# Substitutions in a minibinder against a TetR family regulator

The target is a TetR family transcriptional regulator from Geodermatophilaceae.

Target sequence: MTEPHDHRARRRQATHRRIYTTAMRLFTEHGYDAVTVGHIAAASKVSVPTFYDHFPSKEHIVLPMPEPGEVQQALAAQPEGLSIAERMRVGILAWLGSFQGPDRDELLERWRIVVTTPGLRTRAATFERATAEMVLDVVQPDDRAVVPDVVVNASLSAYTQILVRWAEGEGKVPLEDVAEQVLAALRQL

Starting binder sequence: MFFFRGISGLSDAEKREAFEYIIKFYKEAGDPNSPEDVENLSENQAALEALDAGKYEEFKKQQ

Co-folded model of the target and the binder:
Amino acid sequence: MTEPHDHRARRRQATHRRIYTTAMRLFTEHGYDAVTVGHIAAASKVSVPTFYDHFPSKEHIVLPMPEPGEVQQALAAQPEGLSIAERMRVGILAWLGSFQGPDRDELLERWRIVVTTPGLRTRAATFERATAEMVLDVVQPDDRAVVPDVVVNASLSAYTQILVRWAEGEGKVPLEDVAEQVLAALRQL
Amino acid sequence: MFFFRGISGLSDAEKREAFEYIIKFYKEAGDPNSPEDVENLSENQAALEALDAGKYEEFKKQQ
Repeated sequence: MTEPHDHRARRRQATHRRIYTTAMRLFTEHGYDAVTVGHIAAASKVSVPTFYDHFPSKEHIVLPMPEPGEVQQALAAQPEGLSIAERMRVGILAWLGSFQGPDRDELLERWRIVVTTPGLRTRAATFERATAEMVLDVVQPDDRAVVPDVVVNASLSAYTQILVRWAEGEGKVPLEDVAEQVLAALRQL
Repeated sequence: MFFFRGISGLSDAEKREAFEYIIKFYKEAGDPNSPEDVENLSENQAALEALDAGKYEEFKKQQ
């Protein structure tokens, strides 16, 4: 029995996937900087407003933001008593581990685009800051103490380095091994 | 691969939150001389305005 709600959700998901796959194909064929939102919308057979109802920008196709509540939910799933540094390490490893099979292949494809596009590498740092604000809103909603602020921002910079190094190495070293290498280096500080 | 569900998959309250985050992002970190950054800001502002006016579905049908 198909509910109207379920049918609408399936159409929305199919449209989201069509925009994504169309954009990734165009980026690969023409280079990221040559492809506009208008090109993606036209090739996907959606209006520009519909594009923005799925992706806030072209760059969010390759550098997606966490959804509302996603950071809170991930942190709430952690064991009790972890330090901020341990929470960030556990969270980064869990997040990276959630990409398996085709999802991992797509993650590598996105980060290959990021590492070969100078503007996107710069923008990744801005996305780190936006994500850090979301994390700090959950762990320190009323007071931004120096130590958690520094730890959260440093951990997200390490996260970006994991993905950059992994993509520059063309995925030849397993993502988990790159993550352990980078996070171990962070701990020596 | 769809860990961002797309704004269309969110409730109205969640959509508002997402649009507010994006608008803040481009106001604070966007380059006003970048046509792309200007377009991203204006389109998300128009979307939020349409949402608040109860005209979001009508807005999505426009070019």

Every structure and every effect on binding described here is a computer prediction, not a measurement.

## The binder's helices against target Asp53 and Pro56

Lys60Leu makes the binder far less likely to bind, by the model, than the starting design, which is the reference until a variant improves on it. Binder Lys60, in helix 3, lies against target Asp53 and forms a salt bridge with it, while its backbone hydrogen bonds to target Ser47 and Thr50. Leucine cannot pair with a charge, which may matter in this particular sequence. The variant has no reliable placement on the target, however, so the cause is uncertain.

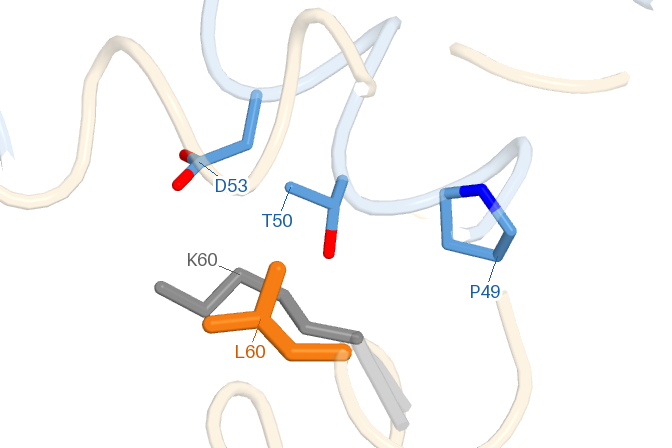
Lys60Leu, overlaid on the reference pose near target Pro49, Thr50 and Asp53, with the old side chain gray, the new one orange and target residues blue. Each close-up shows one of several predicted models, with close polar atoms joined by dashes; the discussion ignores those that don't recur across predictions.

With Ile22Trp + Glu39Asp + Asn44Gly, predicted binding becomes much less likely. In the reference, Ile22 of binder helix 1 rests on target Pro56 and His60. In helix 2, Asn44 hydrogen bonds to the backbone of that same proline, and Glu39 only grazes target Val48 and Tyr52. Tryptophan may be too bulky, and glycine removes a bonding side chain while tending to loosen a helix. No dependable complex emerges to tell these effects apart.

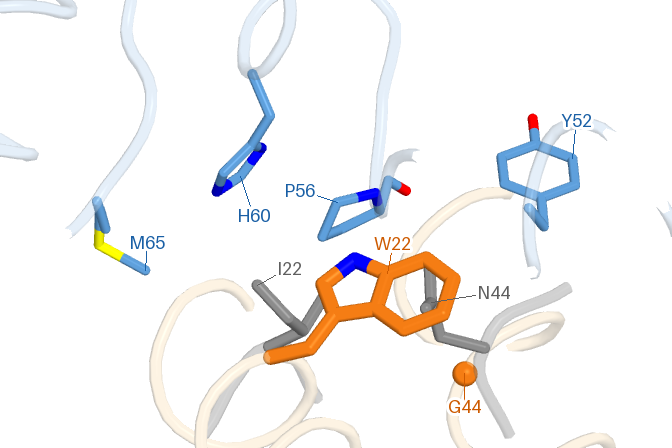
Ile22Trp and Asn44Gly, with target Tyr52, Pro56, His60 and Met65.

Ile22Thr alone is also far less likely to bind, according to the model. Threonine keeps isoleucine's branched shape but is shorter and carries a hydroxyl. The variant's position is unresolved, but a plausible reading is that it covers target Pro56 and His60 less well and brings a polar group to a spot suited to hydrocarbon.

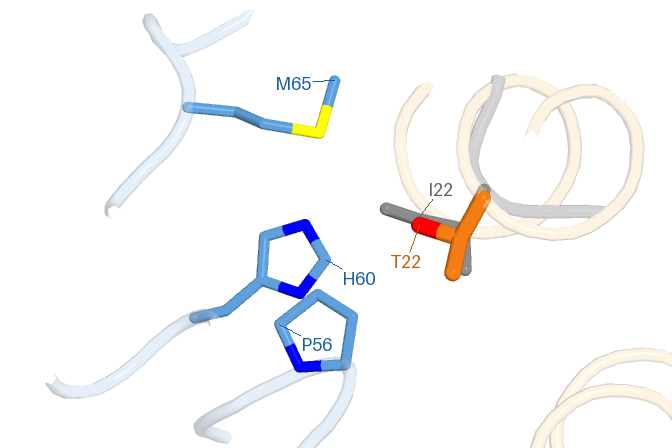
Ile22Thr, overlaid on the reference pose beside target Pro56, His60 and Met65.

The model rates Phe2Met + Asn40Gln + Glu43Phe as much less likely to bind. Binder Phe2 only brushes target His16, whereas Asn40 hydrogen bonds to target Tyr52 and sits against Ser57, and binder Glu43 leans on the same tyrosine. Enlarging both helix 2 residues could crowd that ring, though the model settles on no arrangement that would confirm this.

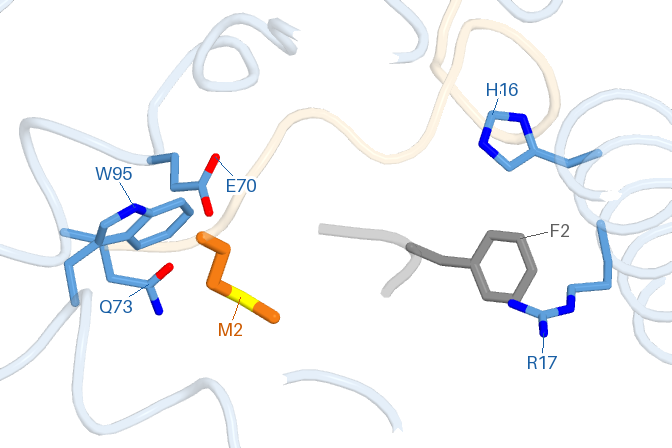
Phe2Met, overlaid on the reference pose among target His16, Arg17, Glu70, Gln73 and Trp95.

## The N-terminal loop and the charges of helix 2

Arg5Ile + Leu10Val + Lys15Leu lowers the predicted likelihood of binding. Binder Arg5 forms a salt bridge with target Glu67, while Leu10 and Lys15 make only glancing contact with target Pro68 and Asp53, respectively. Removing two positive charges near acidic target residues may be the cost, but the variant cannot be placed with confidence and no substitution is tested separately.

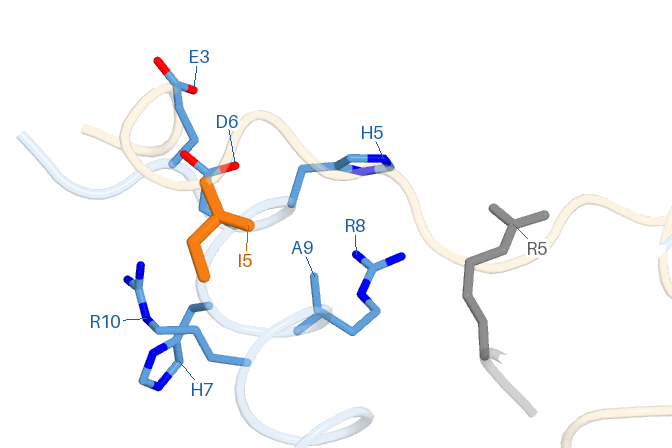
Arg5Ile, overlaid on the reference pose, with target Glu3 and the stretch from His5 to Arg10.

Ser8Arg leaves the design far less likely to bind in the model. Binder Ser8 tucks against target Arg12, Asp53 and His54, and its backbone hydrogen bonds to Arg12 and to the backbone of Asp53. Such bonds require the two chains to approach closely. No trustworthy pose is found with arginine, which probably lacks room here and may also be repelled by target Arg12.

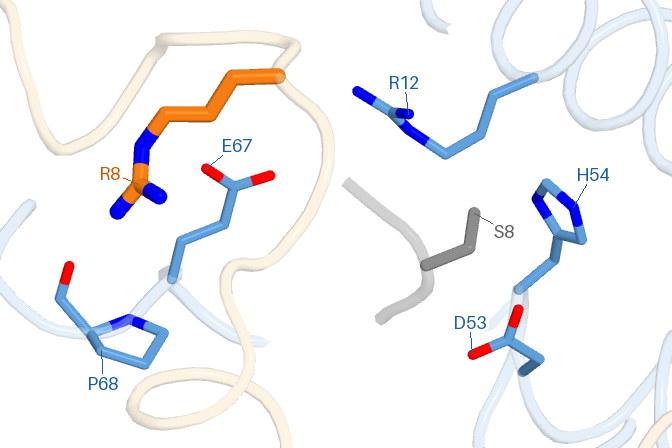
Ser8Arg, overlaid on the reference pose near target Arg12, Asp53, His54, Glu67 and Pro68.

For Lys15Asn + Ile22Leu + Glu36Phe, the computed chance of binding falls steeply. Phenylalanine cannot keep the salt bridge from binder Glu36 to target Lys58, and leucine presents a different shape to target Pro56 and His60. Binder Lys15 has little contact to lose. The changes at 22 and 36 are therefore the likelier causes, although there is no reliable structure to check.

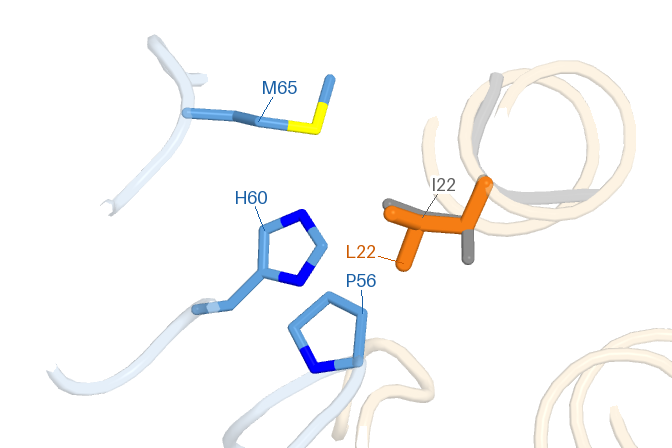
Ile22Leu, overlaid on the reference pose beside target Pro56, His60 and Met65.

Asp37Pro is much less likely to bind, by the model. Binder Asp37 pairs with target Arg123 from within helix 2. Proline removes the charge and also lacks the backbone NH used in helical hydrogen bonding. Either the lost salt bridge or a distorted helix could explain why the binder no longer finds a well-defined position.

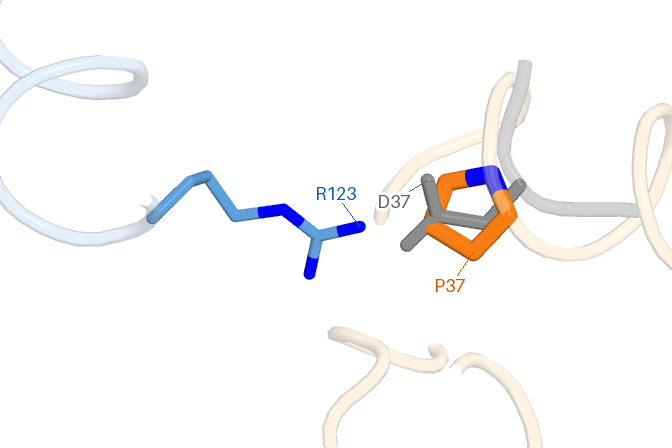
Asp37Pro, with target Arg123.

Phe2Trp + Ser8Glu + Phe25Met makes binding far less likely in the prediction. Binder Phe25 lies across target Arg123, Thr126 and Phe127, a surface that flexible methionine may cover less well than a flat ring. Glutamate at binder position 8 would put extra length and a negative charge beside target Asp53, while binder Phe2 is peripheral. With the bound arrangement uncertain, both explanations remain inferences.

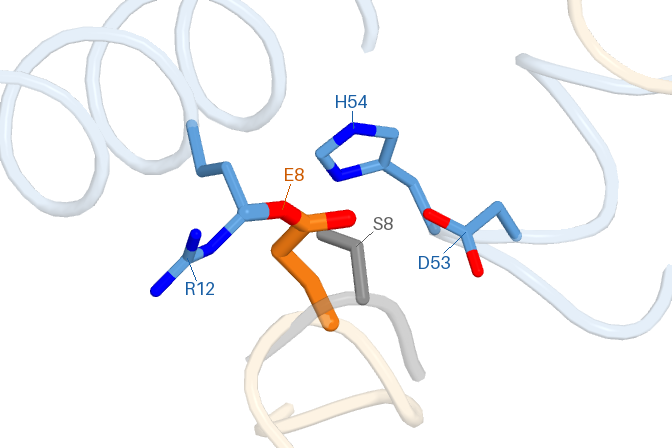
Ser8Glu, with target Arg12, Asp53 and His54.

By the model, Ala29Phe + Glu36Arg + Gln62Tyr is much less likely to bind. Arginine at binder position 36 would face target Lys58 with a like charge where the reference has a salt bridge. The other substitutions put large rings at Ala29, which skims target Arg123 and Thr126, and at Gln62, whose backbone bonds to target Ser47. Charge reversal is a natural suspect, but no convincing complex is available to single it out.

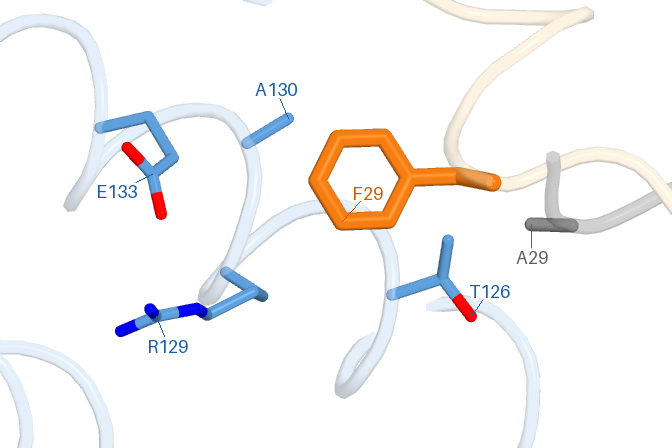
Ala29Phe, with target Thr126, Arg129, Ala130 and Glu133.

## Helix 2 against target Tyr52 and Ser57

Phe19Tyr + Glu36Asp + Glu43Ala is more likely to bind, by the model, and becomes the reference. Binder Asp36 keeps the salt bridge to target Lys58 with a shorter side chain, and Ala43 still rests against target Tyr52. Binder Tyr19 just reaches target Tyr52 and Asp53, where phenylalanine had no steady contact. Elsewhere, binder Phe4 comes to lie against target Pro64.

Alanine favors helices and may supply the needed contact without holding a charge beside the ring, while aspartate has less flexibility to give up on pairing. Since the three substitutions arrive together, none can take the credit alone.

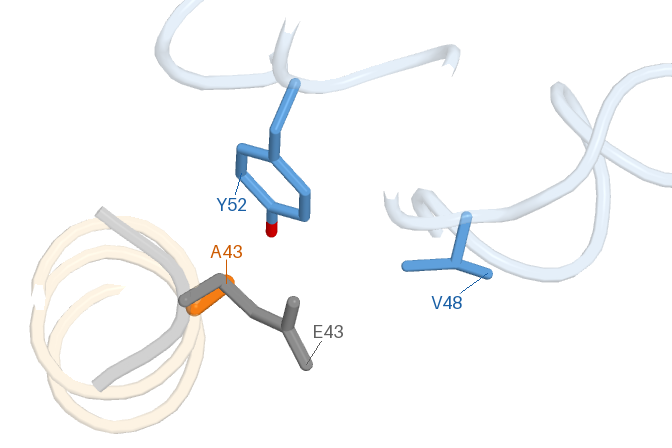
Glu43Ala, with target Val48 and Tyr52.

Adding Asn40Thr raises the predicted likelihood of binding again, and it is carried forward. Binder Thr40 stays against target Ser57 but gives up asparagine's hydrogen bond to target Tyr52, and binder Phe25 gains contact with target Met65. The compact side chain may let the helices settle into better nonpolar packing, a reminder that a hydrogen bond seen at an interface can be dispensable.

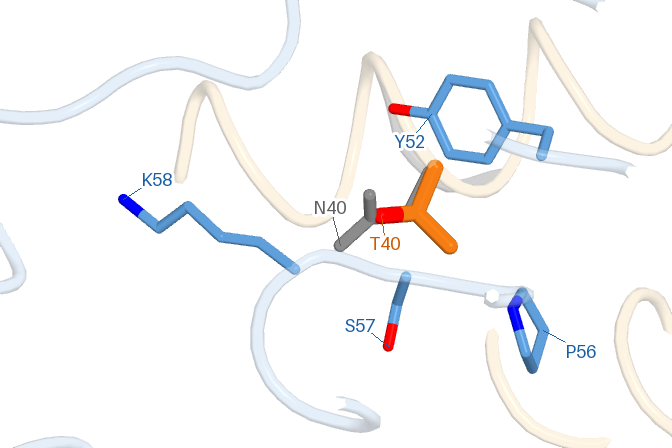
Asn40Thr, with target Tyr52, Pro56, Ser57 and Lys58.

## Helix 3 and the end of helix 1

Against this new reference, Gly30Asp + Gln62Tyr is far less likely to bind in the model. Binder Gly30 only grazes target Arg123, and Gln62 by now only brushes target Ser47, Val48 and Pro49. Neither replacement holds a steady contact. Hydrogen bonds disappear elsewhere, from the binder's Ser8 side chain to target Asp53 and from its Lys60 backbone to target Thr50. The damage may be indirect, perhaps because the loop after helix 1 needs glycine's flexibility or because tyrosine disturbs the end of helix 3.

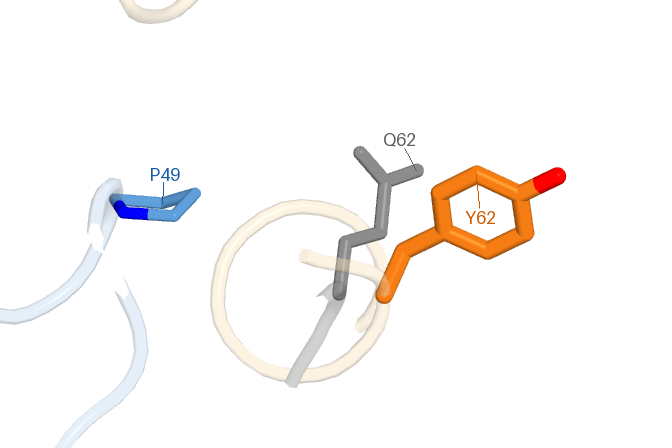
Gln62Tyr, with target Pro49.

Asp36Ile + Lys60Ala sharply reduces the modelled chance of binding. It removes the charges that pair binder position 36 with target Lys58 and position 60 with target Asp53, and no reliable pose remains. Alanine also offers little surface to replace lysine's packing. The result fits a need for an acid at 36, though it does not separate the two substitutions.

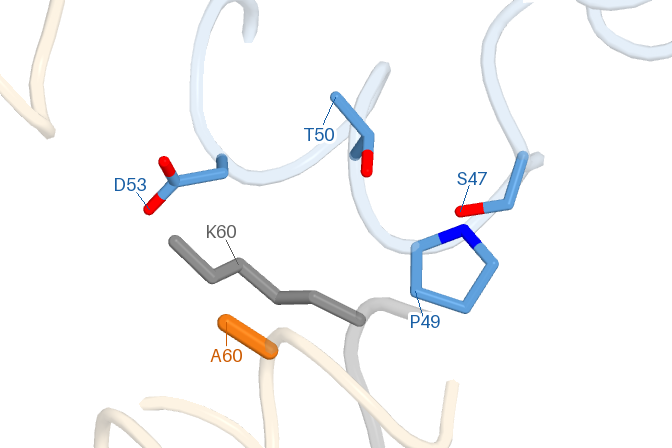
Lys60Ala, with target Ser47, Pro49, Thr50 and Asp53.

The model finds Ser8Ala + Asp36Gly + Lys60Phe much less likely to bind. Binder Ala8 keeps the backbone pairing with target Asp53 but lacks the hydroxyl that also bonded to it, and Gly36 loses hold of target Lys58. Binder Phe60 lies against target Pro49 and Asp53 without a salt bridge, while its neighbor Phe59 loses contact with that proline, as if one ring displaces the other.

Binder Phe25 also comes away from target Met65. A salt bridge from binder Arg5 to target Glu67 and packing of binder Glu39 against target Tyr52 appear, but evidently do not compensate.

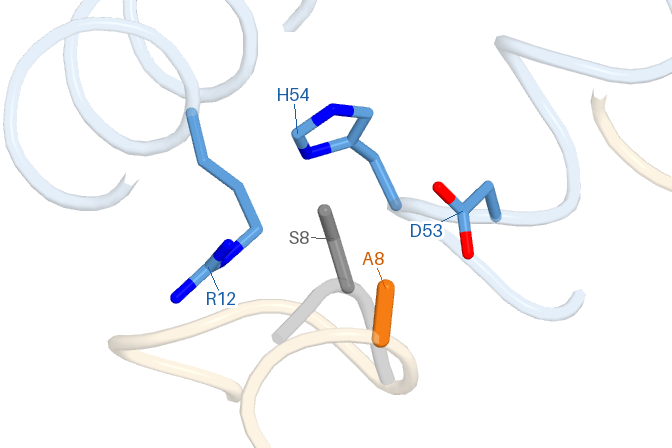
Ser8Ala, with target Arg12, Asp53 and His54.

With Arg5Tyr + Tyr26Lys, binding is predicted to be far less likely. Binder Tyr26 hydrogen bonds to target Ser57 and Glu59 and rests on the glutamate. Lysine trades these contacts for a salt bridge with target Glu59, but brings its positive charge close to target Arg123. Binder position 5 is marginal both before and after, so the lost ring and the repulsion are the likelier causes. Even a further salt bridge, from binder Lys15 to target Asp53, does not offset the loss.

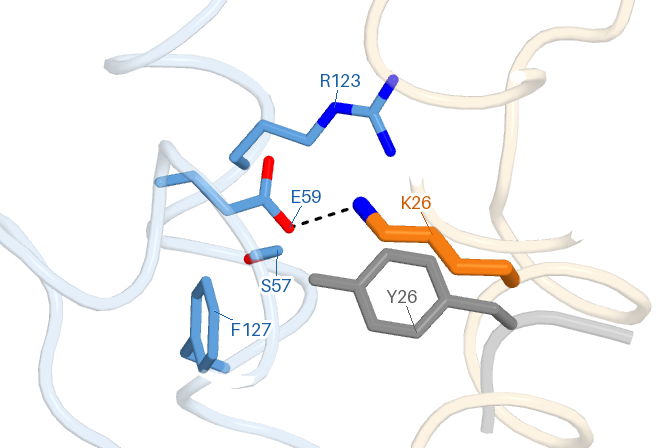
Tyr26Lys, with target Ser57, Glu59, Arg123 and Phe127.

Ala29Asn + Lys60Leu is more likely to bind, according to the model, and becomes the reference. Binder Asn29 now sits against target Thr126, which alanine hardly reached. Leu60 gives up the salt bridge but keeps the backbone hydrogen bonds to target Ser47 and Thr50, and fits against target Pro49 and Asp53. Binder Lys15 gains a salt bridge to that aspartate, while binder Phe3 loses contact with target Pro64.

Lys60Leu alone is strongly unfavorable in the starting design, so context matters. Lys15 may now take over as the charge partner of target Asp53, or Asn29 and the earlier substitutions may outweigh a cost that leucine still carries. These variants cannot distinguish the possibilities.

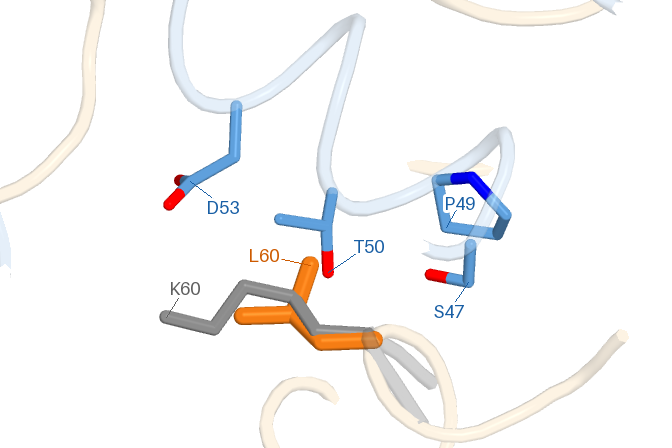
Lys60Leu, with target Ser47, Pro49, Thr50 and Asp53.

## The whole interface

The best design carries Phe19Tyr + Ala29Asn + Glu36Asp + Asn40Thr + Glu43Ala + Lys60Leu. By the model it is far more likely to bind than the starting design, and its interface is predicted with confidence.

Final binder sequence: MFFFRGISGLSDAEKREAYEYIIKFYKENGDPNSPDDVETLSANQAALEALDAGKYEEFLKQQ

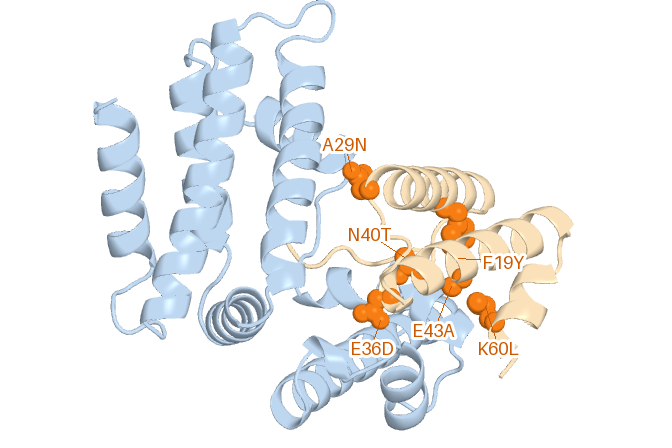
The final complex, with the target pale blue, the binder pale orange and the side chains that differ from the start as orange spheres.

The predictions favor a binder that surrounds target Asp53. Binder Ile7 and Ser8 pair with its backbone, Ser8 and Tyr56 add side-chain hydrogen bonds, and a lysine supplies the opposite charge, from position 15 in the best design. Nonpolar packing comes from binder Ile22 on target Pro56, Phe59 and Leu60 on target Pro49, Tyr21 on target Met65 and Met134, and Phe25 on target Met65, Thr126, Phe127 and Ala130.

Around target Ser57, Lys58, Glu59 and Arg123, the predictions favor tyrosine at binder position 26 and acids at 36 and 37, with Asn44 bonding to the target backbone nearby. They also favor compact residues at 40 and 43, facing target Ser57 and Tyr52.

Single substitutions argue against arginine at binder position 8, threonine at 22 and proline at 37. Combined variants suggest, less firmly, avoiding loss of the acid at 36, loss of the rings at 25 and 26, and tyrosine at 62. Leucine at 60 appears in a favored design only alongside other changes, with another lysine paired to target Asp53.